# Designing an antibody Fv against Tim50

The target is mitochondrial import inner membrane translocase subunit Tim50 from Dictyostelium discoideum.

Target sequence: PGGKKYTLVIDIDALTEITKTSKYPTLYKRAGLDFFLDHLRKDYEIYLYFNGNIPQNKYEQLQFKIDTNGKYFTGLLYPETGIKERNQFSKKIEMLDRDPSKVIFIDAASPYDHPNVINIGKFKSNSKDKLLIELLPVLESF

Starting Fv, numbered sequentially along each chain: VH: EVQLVESGGGLVQPGGSLRLSCAASGFTFSSYSMNWVRQAPGKGLEWVSYISSSGSYIYYADSVKGRFTISRDNAKNSLSLQMNSLRDEDTAVYYCARETIDWDSYGFDYWGQGTTVTVSS VL: DIQMTQSPSSVSASVGDRVTITCRASQGISSWLAWYQQKPGKAPKFLIYAASSLQSGVPSRFSGSGSGTDFTLTISSLQPEDFATYYCQQAHRFPYTFGGGTKVEIK

Here is the predicted structure of the unmutated complex.
């Protein structure tokens, strides 16, 4: 679609942590997030995945905090209401009309095992890991 | 103080149209998602429609999808509901409701007084 | 759609009674549940958010509990001003849905 080679679906918990210190949440970005998304959007369609714990009325606010100018994400994905997340990859692919072999899912903490799923762990705001930057050469080699 | 005032209700025949308005004051309207909720006589509350603060996200109840159109004008602090192809079952008091913006607060913290729509042949 | 089943549909009670109202979601909604109080001829009043947190100005005799699918609203000692209809509402997914309401009446 749009001539891009691959589709990337990224769990929001792999990119950010939301910490509530009052009525107003603070969103912390994983190290290198903006660089990561800006580089990959050139060759990838990128979908932001909202896991089942995030209410739908928060999606606009969260998307805006991550992608203020609307330049990173092709769209949003989320599980159907009431669907258990054990088979998340299959359900996410059904929501896209795409070749499954060209869809890569970056997941935060799923026990889900699939060759197209890359688990990089949930981001915690006190972490200084460089996992997003380290993943770039892998994703760009495709 | 936060105020929401609905207007535009009235008596209409089946198949007719009405446009409801909700005037907002006492808060930064453009920061809040807004909802329409209705209540048929002697019945419970039924959610009708949602519009996000920017207007970019819009959702409808299945019972009104394709017939009702929610919109907002953030420069004029107004919320609107265009209701077309009205049916007897649309008879209700219609409330506009402000959705909380606090992360941990989930609900409609301010409601207008309601405006009555009666659809009768 | 997430169906919200509220019970009982009505309860007769006296001032000072403990009243418990239940709300059941057809699917898990975590804690994304609100409770409202509505008196005749008035708009609903927001009572409880996040299943258990009291809105500002709500008396402490009101409490909420639950997570997942089963939720309760409790009035520990009913007061004259508490005779009203109570509604639960899920805010997890669109379409938002309300329970059918519970009317609390004077015995």
């Amino acid at each position: 679609p749009g001539g891009k080679k691959y589709t990337l679906v990224i769990d929001i918990d792999a990119l950010t942590e939301i910490t509530k210190t009052s009525k107003y949440p603070t969103l912390y970005k994983r190290a290198g997030l903006d660089f990561f998304l800006d580089h990959l959007r050139k060759d990838y369609e990128i979908y932001l995945y909202f896991n089942g714990n995030i209410p739908q009325n928060k999606y606009e606010q969260l998307q805006f905090k991550i992608d203020t100018n609307g330049k990173y994400f092709t769209g949003l994905l989320y599980p159907e209401t009431g669907i258990k997340e054990r088979n998340q990859f299959s359900k996410k692919i059904e929501m896209l009309d795409r070749d499954p072999s060209k869809v890569i899912f970056i997941d935060a903490a799923s026990p889900y095992d699939h060759p197209n799923v890359i688990n990089i762990g949930k981001f915690k705001s006190n972490s200084k890991d460089k996992l997003l930057i380290e993943l770039l050469p892998v994703l760009e080699s495709f | 103080e936060v105020q929401l005032v609905e207007s535009g209700g009235g008596l209409v025949q089946p198949g007719g149209s009405l446009r409801l308005s909700c005037a907002a004051s006492g808060f930064t309207f453009s920061s809040y998602s807004m909802n329409w909720v209705r209540q048929a006589p002697g019945k419970g509350l039924e959610w009708v429609s949602y519009i996000s603060s920017s207007g970019s996200y819009i959702y409808y109840a299945d019972s009104v999808k394709g017939r009702f159109t929610i919109s907002r004008d953030n420069a004029k602090n107004s919320l609107s509901l265009q209701m077309n192809s009205l049916r007897d079952e649309d008879t209700a008091v219609y409330y506009c409701a402000r959705e909380t913006i606090d992360w941990d607060s989930y609900g409609f913290d301010y409601w207008g007084q309601g405006t009555t729509v009666t659809v009768s042949s | 759609d997430i169906q919200m089943t509220q019970s009982p549909s009505s309860v007769s009670a006296s001032v000072g009674d403990r009243v418990t109202i239940t709300c059941r979601a057809s699917q898990g909604i975590s804690s994304w549940l609100a409770w409202y109080q509505q008196k005749p001829g008035k708009a609903p009043k927001f009572l409880i958010y996040a299943a258990s947190s009291l809105q500002s100005g709500v008396p402490s005799r009101f409490s909420g509990s639950g997570s997942g699918t089963d939720f309760t609203l409790t009035i520990s000692s009913l007061q004259p001003e508490d005779f009203a209809t109570y509604y639960c509402q899920q805010a997890h997914r669109f379409p938002y849905t309300f329970g059918g309401g519970t009317k609390v009446e004077i015995k």

All structures and binding effects here, however plausible, are computed rather than measured.

## Candidate 1

Problem: Heavy-chain Ser52 hydrogen-bonds to target Glu60, the heavy-chain Asp102 backbone bonds to target Lys58, and heavy-chain Trp103 rests against target Ile18, Lys20, Pro25, Lys58 and Leu62. Light-chain Phe94 contacts target Gln56 and Asn57. Do heavy-chain S52K, D102I and W103K with light-chain F94Q raise predicted affinity?

Solution: No, predicted affinity falls sharply, and the starting design remains the running best. No reliable pose emerges. Losing two aromatic contact residues is a plausible cause, though the four mutations cannot be separated.

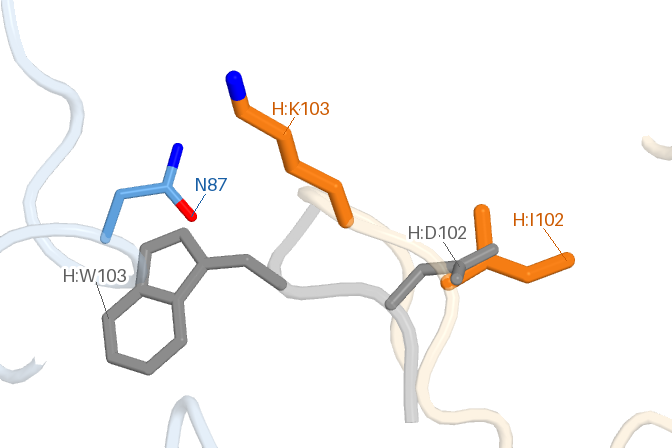
Heavy-chain W103K and D102I with target Asn87, the old binder overlaid on the new pose (old side chains gray, new ones orange, target residues blue). Dashes in these pictures mark polar contacts in a single prediction; the description keeps to bonds found in a majority of the models.

## Candidate 2

Problem: Heavy-chain Tyr57 contacts target Glu60, Gln63 and Leu76, and heavy-chain Glu99 hydrogen-bonds to target Asn57. Heavy-chain Tyr50 and Ile101 only graze the target, while light-chain Gln27 meets target Thr81 and Gly82. Can a variant with heavy-chain Y50H, Y57W, E99S and I101L plus light-chain Q27R out-bind the running best?

Solution: No, it is predicted to fall short and is dropped. Its placement is uncertain, but replacing three hydrogen-bonding side chains at once may be costly.

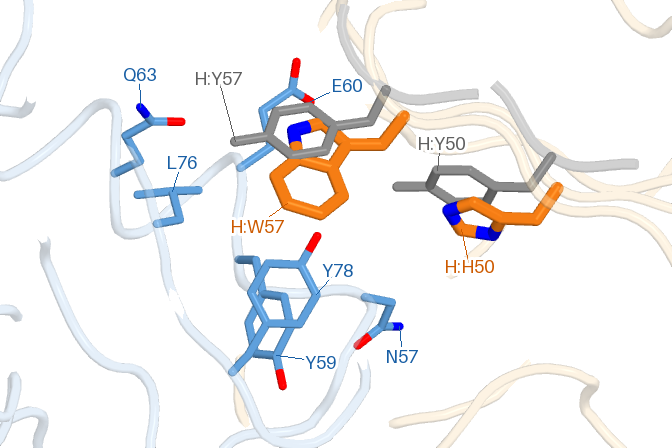
Heavy-chain Y57W and Y50H with target Asn57, Glu60, Gln63 and Leu76.

## Candidate 3

Problem: The mutations are heavy-chain S33N, F108M and Y110V with light-chain S30Y and H92N. Of the old residues, only His92 has steady contacts, bonding to the backbones of target Gly52 and Gln56. What is the net effect on binding?

Solution: A net gain is predicted, making this the running best. Light-chain Tyr30 lies against target Gly52 and Asn53 and takes over the bond to Gly52, while light-chain Asn92 keeps the backbone bond to target Gln56. Heavy-chain Asn33 brushes target Asn57 and Glu60. The tyrosine probably helps by reaching a loop that serine could not, although it is not tested alone.

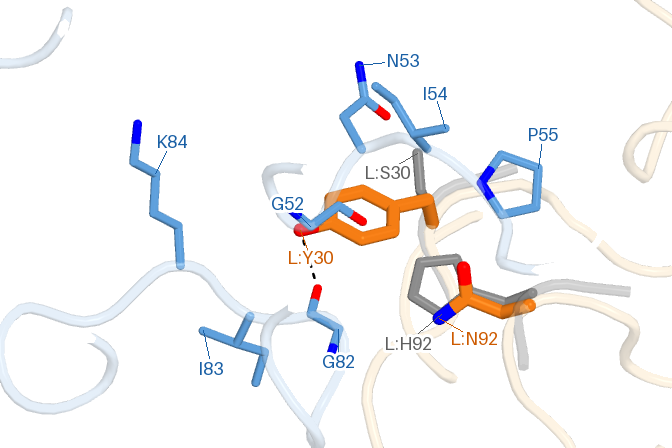
Light-chain H92N and S30Y with target Gly52, Asn53, Ile54 and Pro55.

## Candidate 4

Problem: Heavy-chain Asn33 skims target Asn57 and Glu60, and light-chain Gln89 has no lasting target contact. After heavy-chain N33H and light-chain Q89L, does the binder attach better?

Solution: No, it is predicted to attach less well, and the pair is set aside. Contacts at both sites are unchanged, but heavy-chain Tyr57, Tyr59 and Asp102 lose interactions with target Leu76, Gln56 and Lys58, respectively. This suggests an indirect shift of the binding loops.

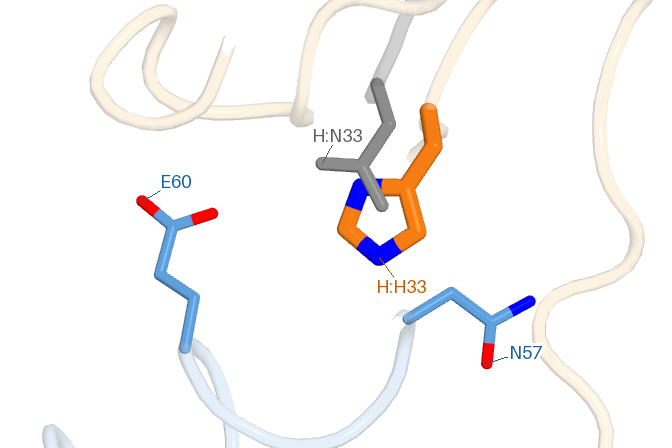
Heavy-chain N33H with target Asn57 and Glu60.

## Candidate 5

Problem: Heavy-chain Ile101 only just reaches target Lys58. Could I101T give the binder a tighter hold?

Solution: No, the modelled hold stays similar, and the running best stands. Threonine grazes target Lys58 and Gln61, and heavy-chain Asp104 gains a salt bridge to target Lys20, while heavy-chain Asp102 loses packing against target Lys23. These small shifts may cancel.

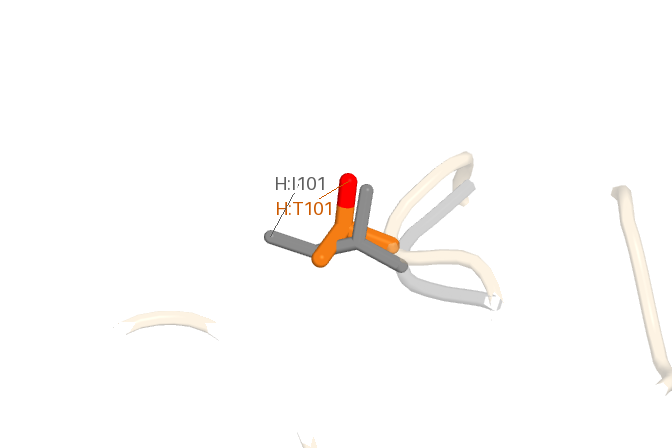
Heavy-chain I101T, with no target residue near enough to draw.

## Candidate 6

Problem: Heavy-chain Asn33 lightly touches target Asn57 and Glu60, while heavy-chain Met108 and Val110 make no steady contact. What's the likely effect of reverting them with N33S, M108F and V110Y?

Solution: Likely a slight loss in predicted binding, so the reversions are not kept. None of the restored residues engages the target, and heavy-chain Tyr50 loses its packing against target Asn57. The heavy-chain trio in candidate 3 therefore seems to help a little, with the light-chain pair supplying the rest.

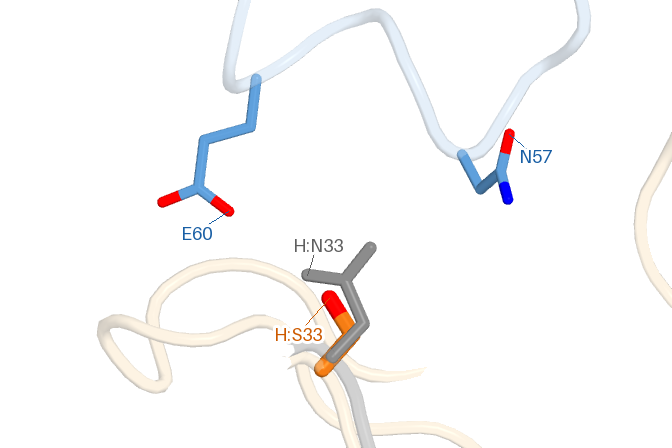
Heavy-chain N33S with target Asn57 and Glu60.

## Candidate 7

Problem: Heavy-chain Ser56 and Ile101 graze target Glu60 and Lys58, respectively, and heavy-chain Trp103 covers the patch around target Ile18, Pro25 and Leu62. Are S56D, I101E and W103R a gain-of-affinity combination?

Solution: No, they greatly reduce predicted affinity and are discarded. No dependable pose is found. As in candidate 1, a charged residue replaces tryptophan, which probably suits neither the nonpolar patch nor its flanking lysines. Placing aspartate near target Glu60 could add repulsion.

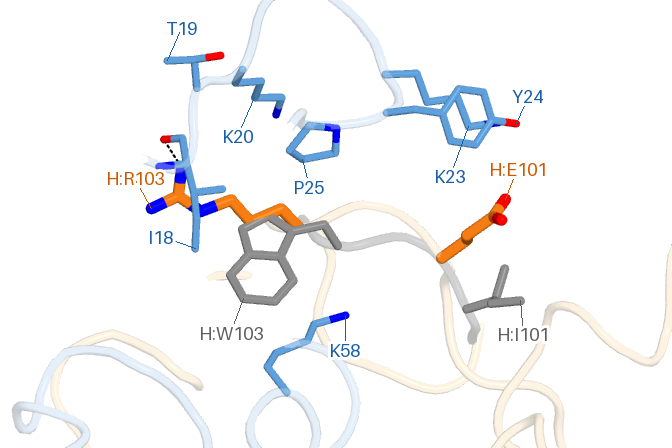
Heavy-chain W103R and I101E with target Ile18, Lys20, Pro25 and Lys58.

## Candidate 8

Problem: Heavy-chain Ser53 hardly reaches target Glu60, and light-chain Tyr30 sits against target Gly52 and Asn53. Can the variant with heavy-chain S53Y and light-chain Y30R out-bind the running best?

Solution: Yes, by a slight predicted margin, and it becomes the running best. Heavy-chain Tyr53 leans on target Glu60, while light-chain Arg30 touches and hydrogen-bonds to target Asn53. The added ring surface may explain the gain, but either mutation could contribute.

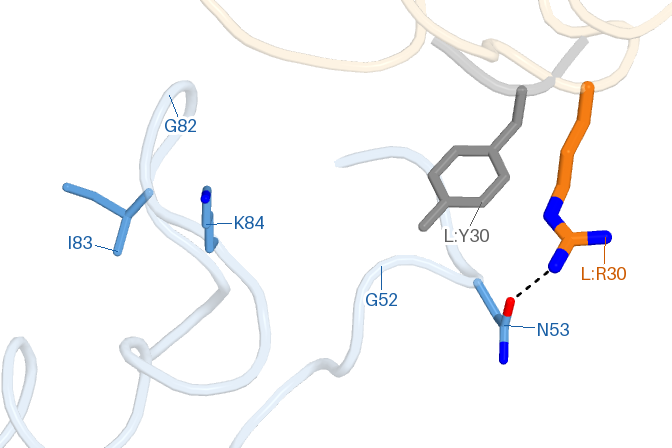
Light-chain Y30R with target Gly52, Asn53 and Gly82 to Lys84.

## Candidate 9

Problem: Heavy-chain Ile58 and light-chain Gln89 lack stable target contacts, and light-chain Ala91 skims target Pro55 and Asn57. What is the net effect of heavy-chain I58T with light-chain Q89L and A91Y?

Solution: No net effect is predicted, so nothing is carried forward. Light-chain Tyr91 settles against target Pro55 as heavy-chain Tyr106 loses its packing there, so one ring may simply stand in for another.

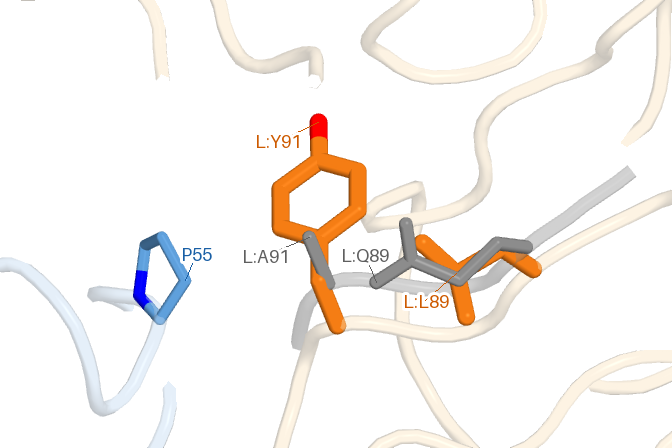
Light-chain A91Y and Q89L with target Pro55.

## Candidate 10

Problem: Light-chain Arg30 bonds to target Asn53. Heavy-chain Ile101 and light-chain Ala91 make only glancing contacts, and light-chain Gln89 makes no steady one. After heavy-chain I101T and light-chain R30Y, Q89L and A91Y, does the binder attach better?

Solution: Yes, it is predicted to attach better, and all four mutations enter the running best. Light-chain Tyr30 again covers target Gly52 and Asn53, and heavy-chain Tyr106 now meets target Asn57. The other three new residues touch little or nothing, and each has appeared in a tie. That hints at a benefit from pairing light-chain Tyr30 with heavy-chain Tyr53, though a joint effect remains possible.

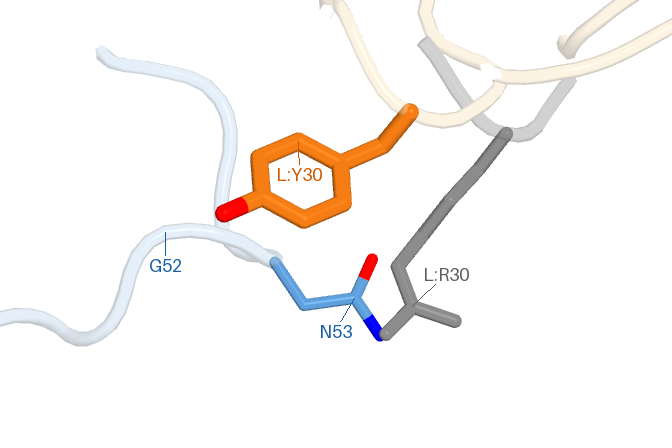
Light-chain R30Y with target Gly52 and Asn53.

## Candidate 11

Problem: Heavy-chain Tyr50 and Tyr106 both press against target Asn57, while heavy-chain Ile58 has no regular target partner. Could Y50W, I58T and Y106W give a tighter hold?

Solution: No, the computed hold stays similar, and the running best is retained. Heavy-chain Trp50 preserves its contact, whereas heavy-chain Trp106 only brushes target Asn57. Larger rings seem to find no useful extra surface here.

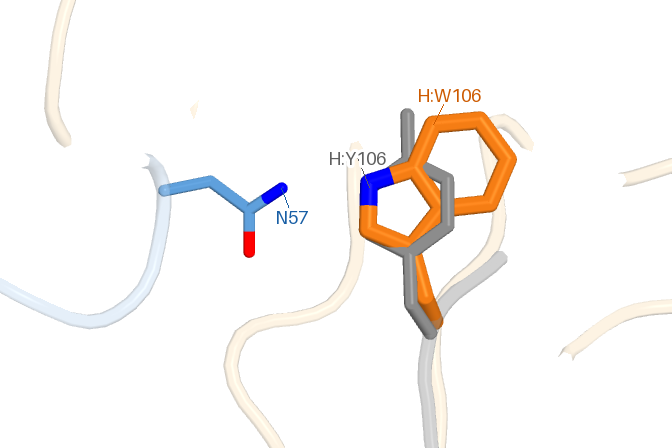
Heavy-chain Y106W with target Asn57.

## Candidate 12

Problem: Heavy-chain Tyr57 rests on target Glu60 and Leu76 and hydrogen-bonds to target Gln63. Heavy-chain Tyr59 bonds to target Gln56, and light-chain Tyr30 covers target Gly52 and Asn53. What's the likely effect of heavy-chain Y57K and Y59L with light-chain Y30Q?

Solution: A large loss in binding is predicted, and the candidate is dropped. Heavy-chain Lys57 merely grazes target Glu60, and heavy-chain Leu59 makes no lasting contact. Light-chain Gln30 keeps the packing and adds a hydrogen bond, so the missing heavy-chain rings and hydroxyls are the likelier cause.

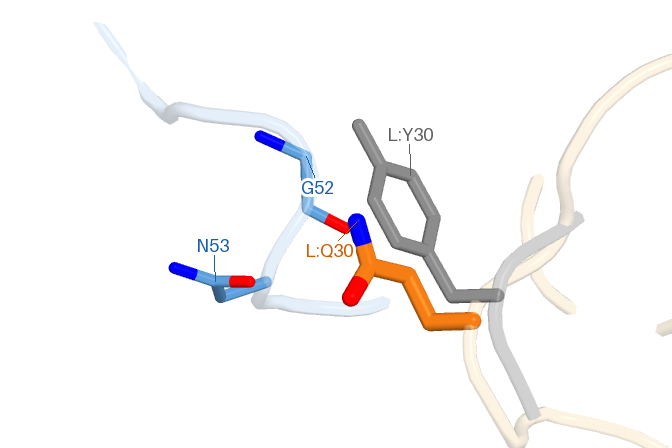
Light-chain Y30Q with target Gly52 and Asn53.

## Candidate 13

Problem: Target Asn57 is touched lightly by heavy-chain Asn33 and more fully by heavy-chain Tyr106. Are N33H and Y106F gain-of-affinity mutations together?

Solution: No, predicted affinity is about unchanged, and neither is kept. Both new residues only skim target Asn57. Heavy-chain Glu99 regains its hydrogen bond to that residue and heavy-chain Asp102 forms a salt bridge with target Lys23, perhaps offsetting the reduced packing.

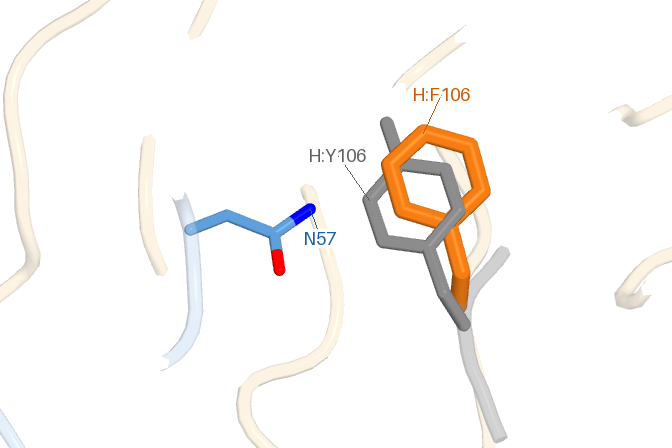
Heavy-chain Y106F with target Asn57.

## Candidate 14

Problem: Heavy-chain Tyr50 and Tyr106 both lie against target Asn57. Can the variant with Y50W and Y106F out-bind the running best?

Solution: No, it is predicted to tie, leaving the running best in place. Heavy-chain Trp50 maintains the packing, while heavy-chain Phe106 makes only slight contact. Neither tyrosine hydroxyl appears essential.

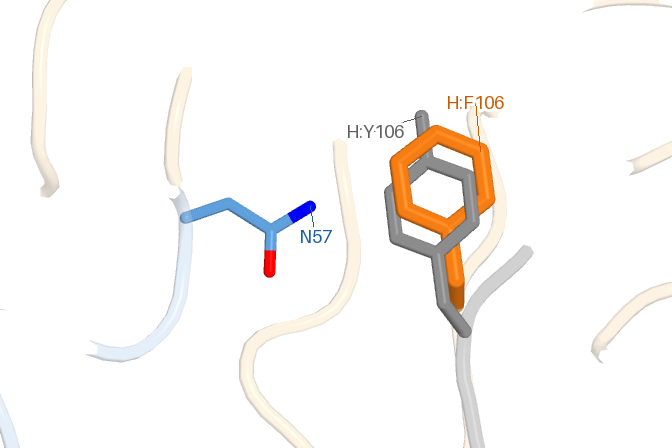
Heavy-chain Y106F beside target Asn57.

## What the target wants from a binder

Candidate 10 is the best overall and is predicted to bind far better than the start, with moderate confidence in its interface. It carries heavy-chain S33N, S53Y, I101T, F108M and Y110V, and light-chain S30Y, Q89L, A91Y and H92N.

Final sequence: VH: EVQLVESGGGLVQPGGSLRLSCAASGFTFSSYNMNWVRQAPGKGLEWVSYISYSGSYIYYADSVKGRFTISRDNAKNSLSLQMNSLRDEDTAVYYCARETTDWDSYGMDVWGQGTTVTVSS VL: DIQMTQSPSSVSASVGDRVTITCRASQGIYSWLAWYQQKPGKAPKFLIYAASSLQSGVPSRFSGSGSGTDFTLTISSLQPEDFATYYCLQYNRFPYTFGGGTKVEIK

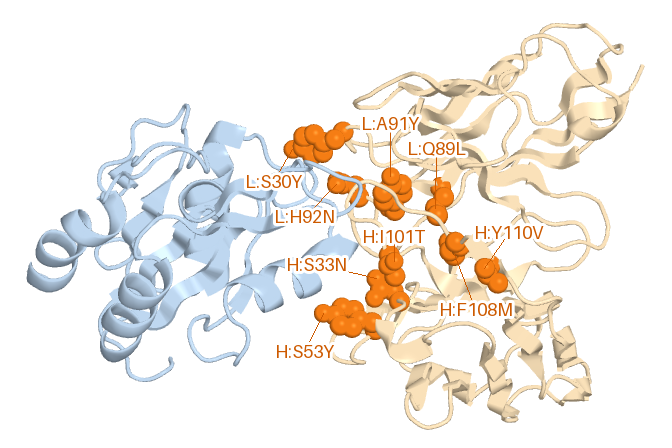
The final complex, with the target pale blue, the binder pale orange and side chains that differ from the start as orange spheres.

The predictions favor aromatic packing surrounded by hydrogen bonds. On the heavy chain, that means Trp103 over target Ile18, Pro25, Lys58 and Leu62, and tyrosines at 57 and 59 bonding to target Gln63 and Gln56. Target Glu60 takes hydrogen bonds from the small heavy-chain Ser52 and Ser54, and ring contacts from heavy-chain Tyr53 and Tyr57.

On the light chain, they favor Tyr30 and Trp32 against the target loop from Gly52 to Pro55. Light-chain Asn92, Arg93, Phe94 and Tyr96 supply hydrogen bonds and packing around target Gln56 and Asn57.

Heavy-chain positions 50 and 106 accept the other aromatics tried, without predicted gain. The changes to avoid are charged or aliphatic replacements of the central aromatics: every large predicted loss removes heavy-chain Trp103 or the heavy-chain Tyr57 and Tyr59 pair, although always alongside other mutations.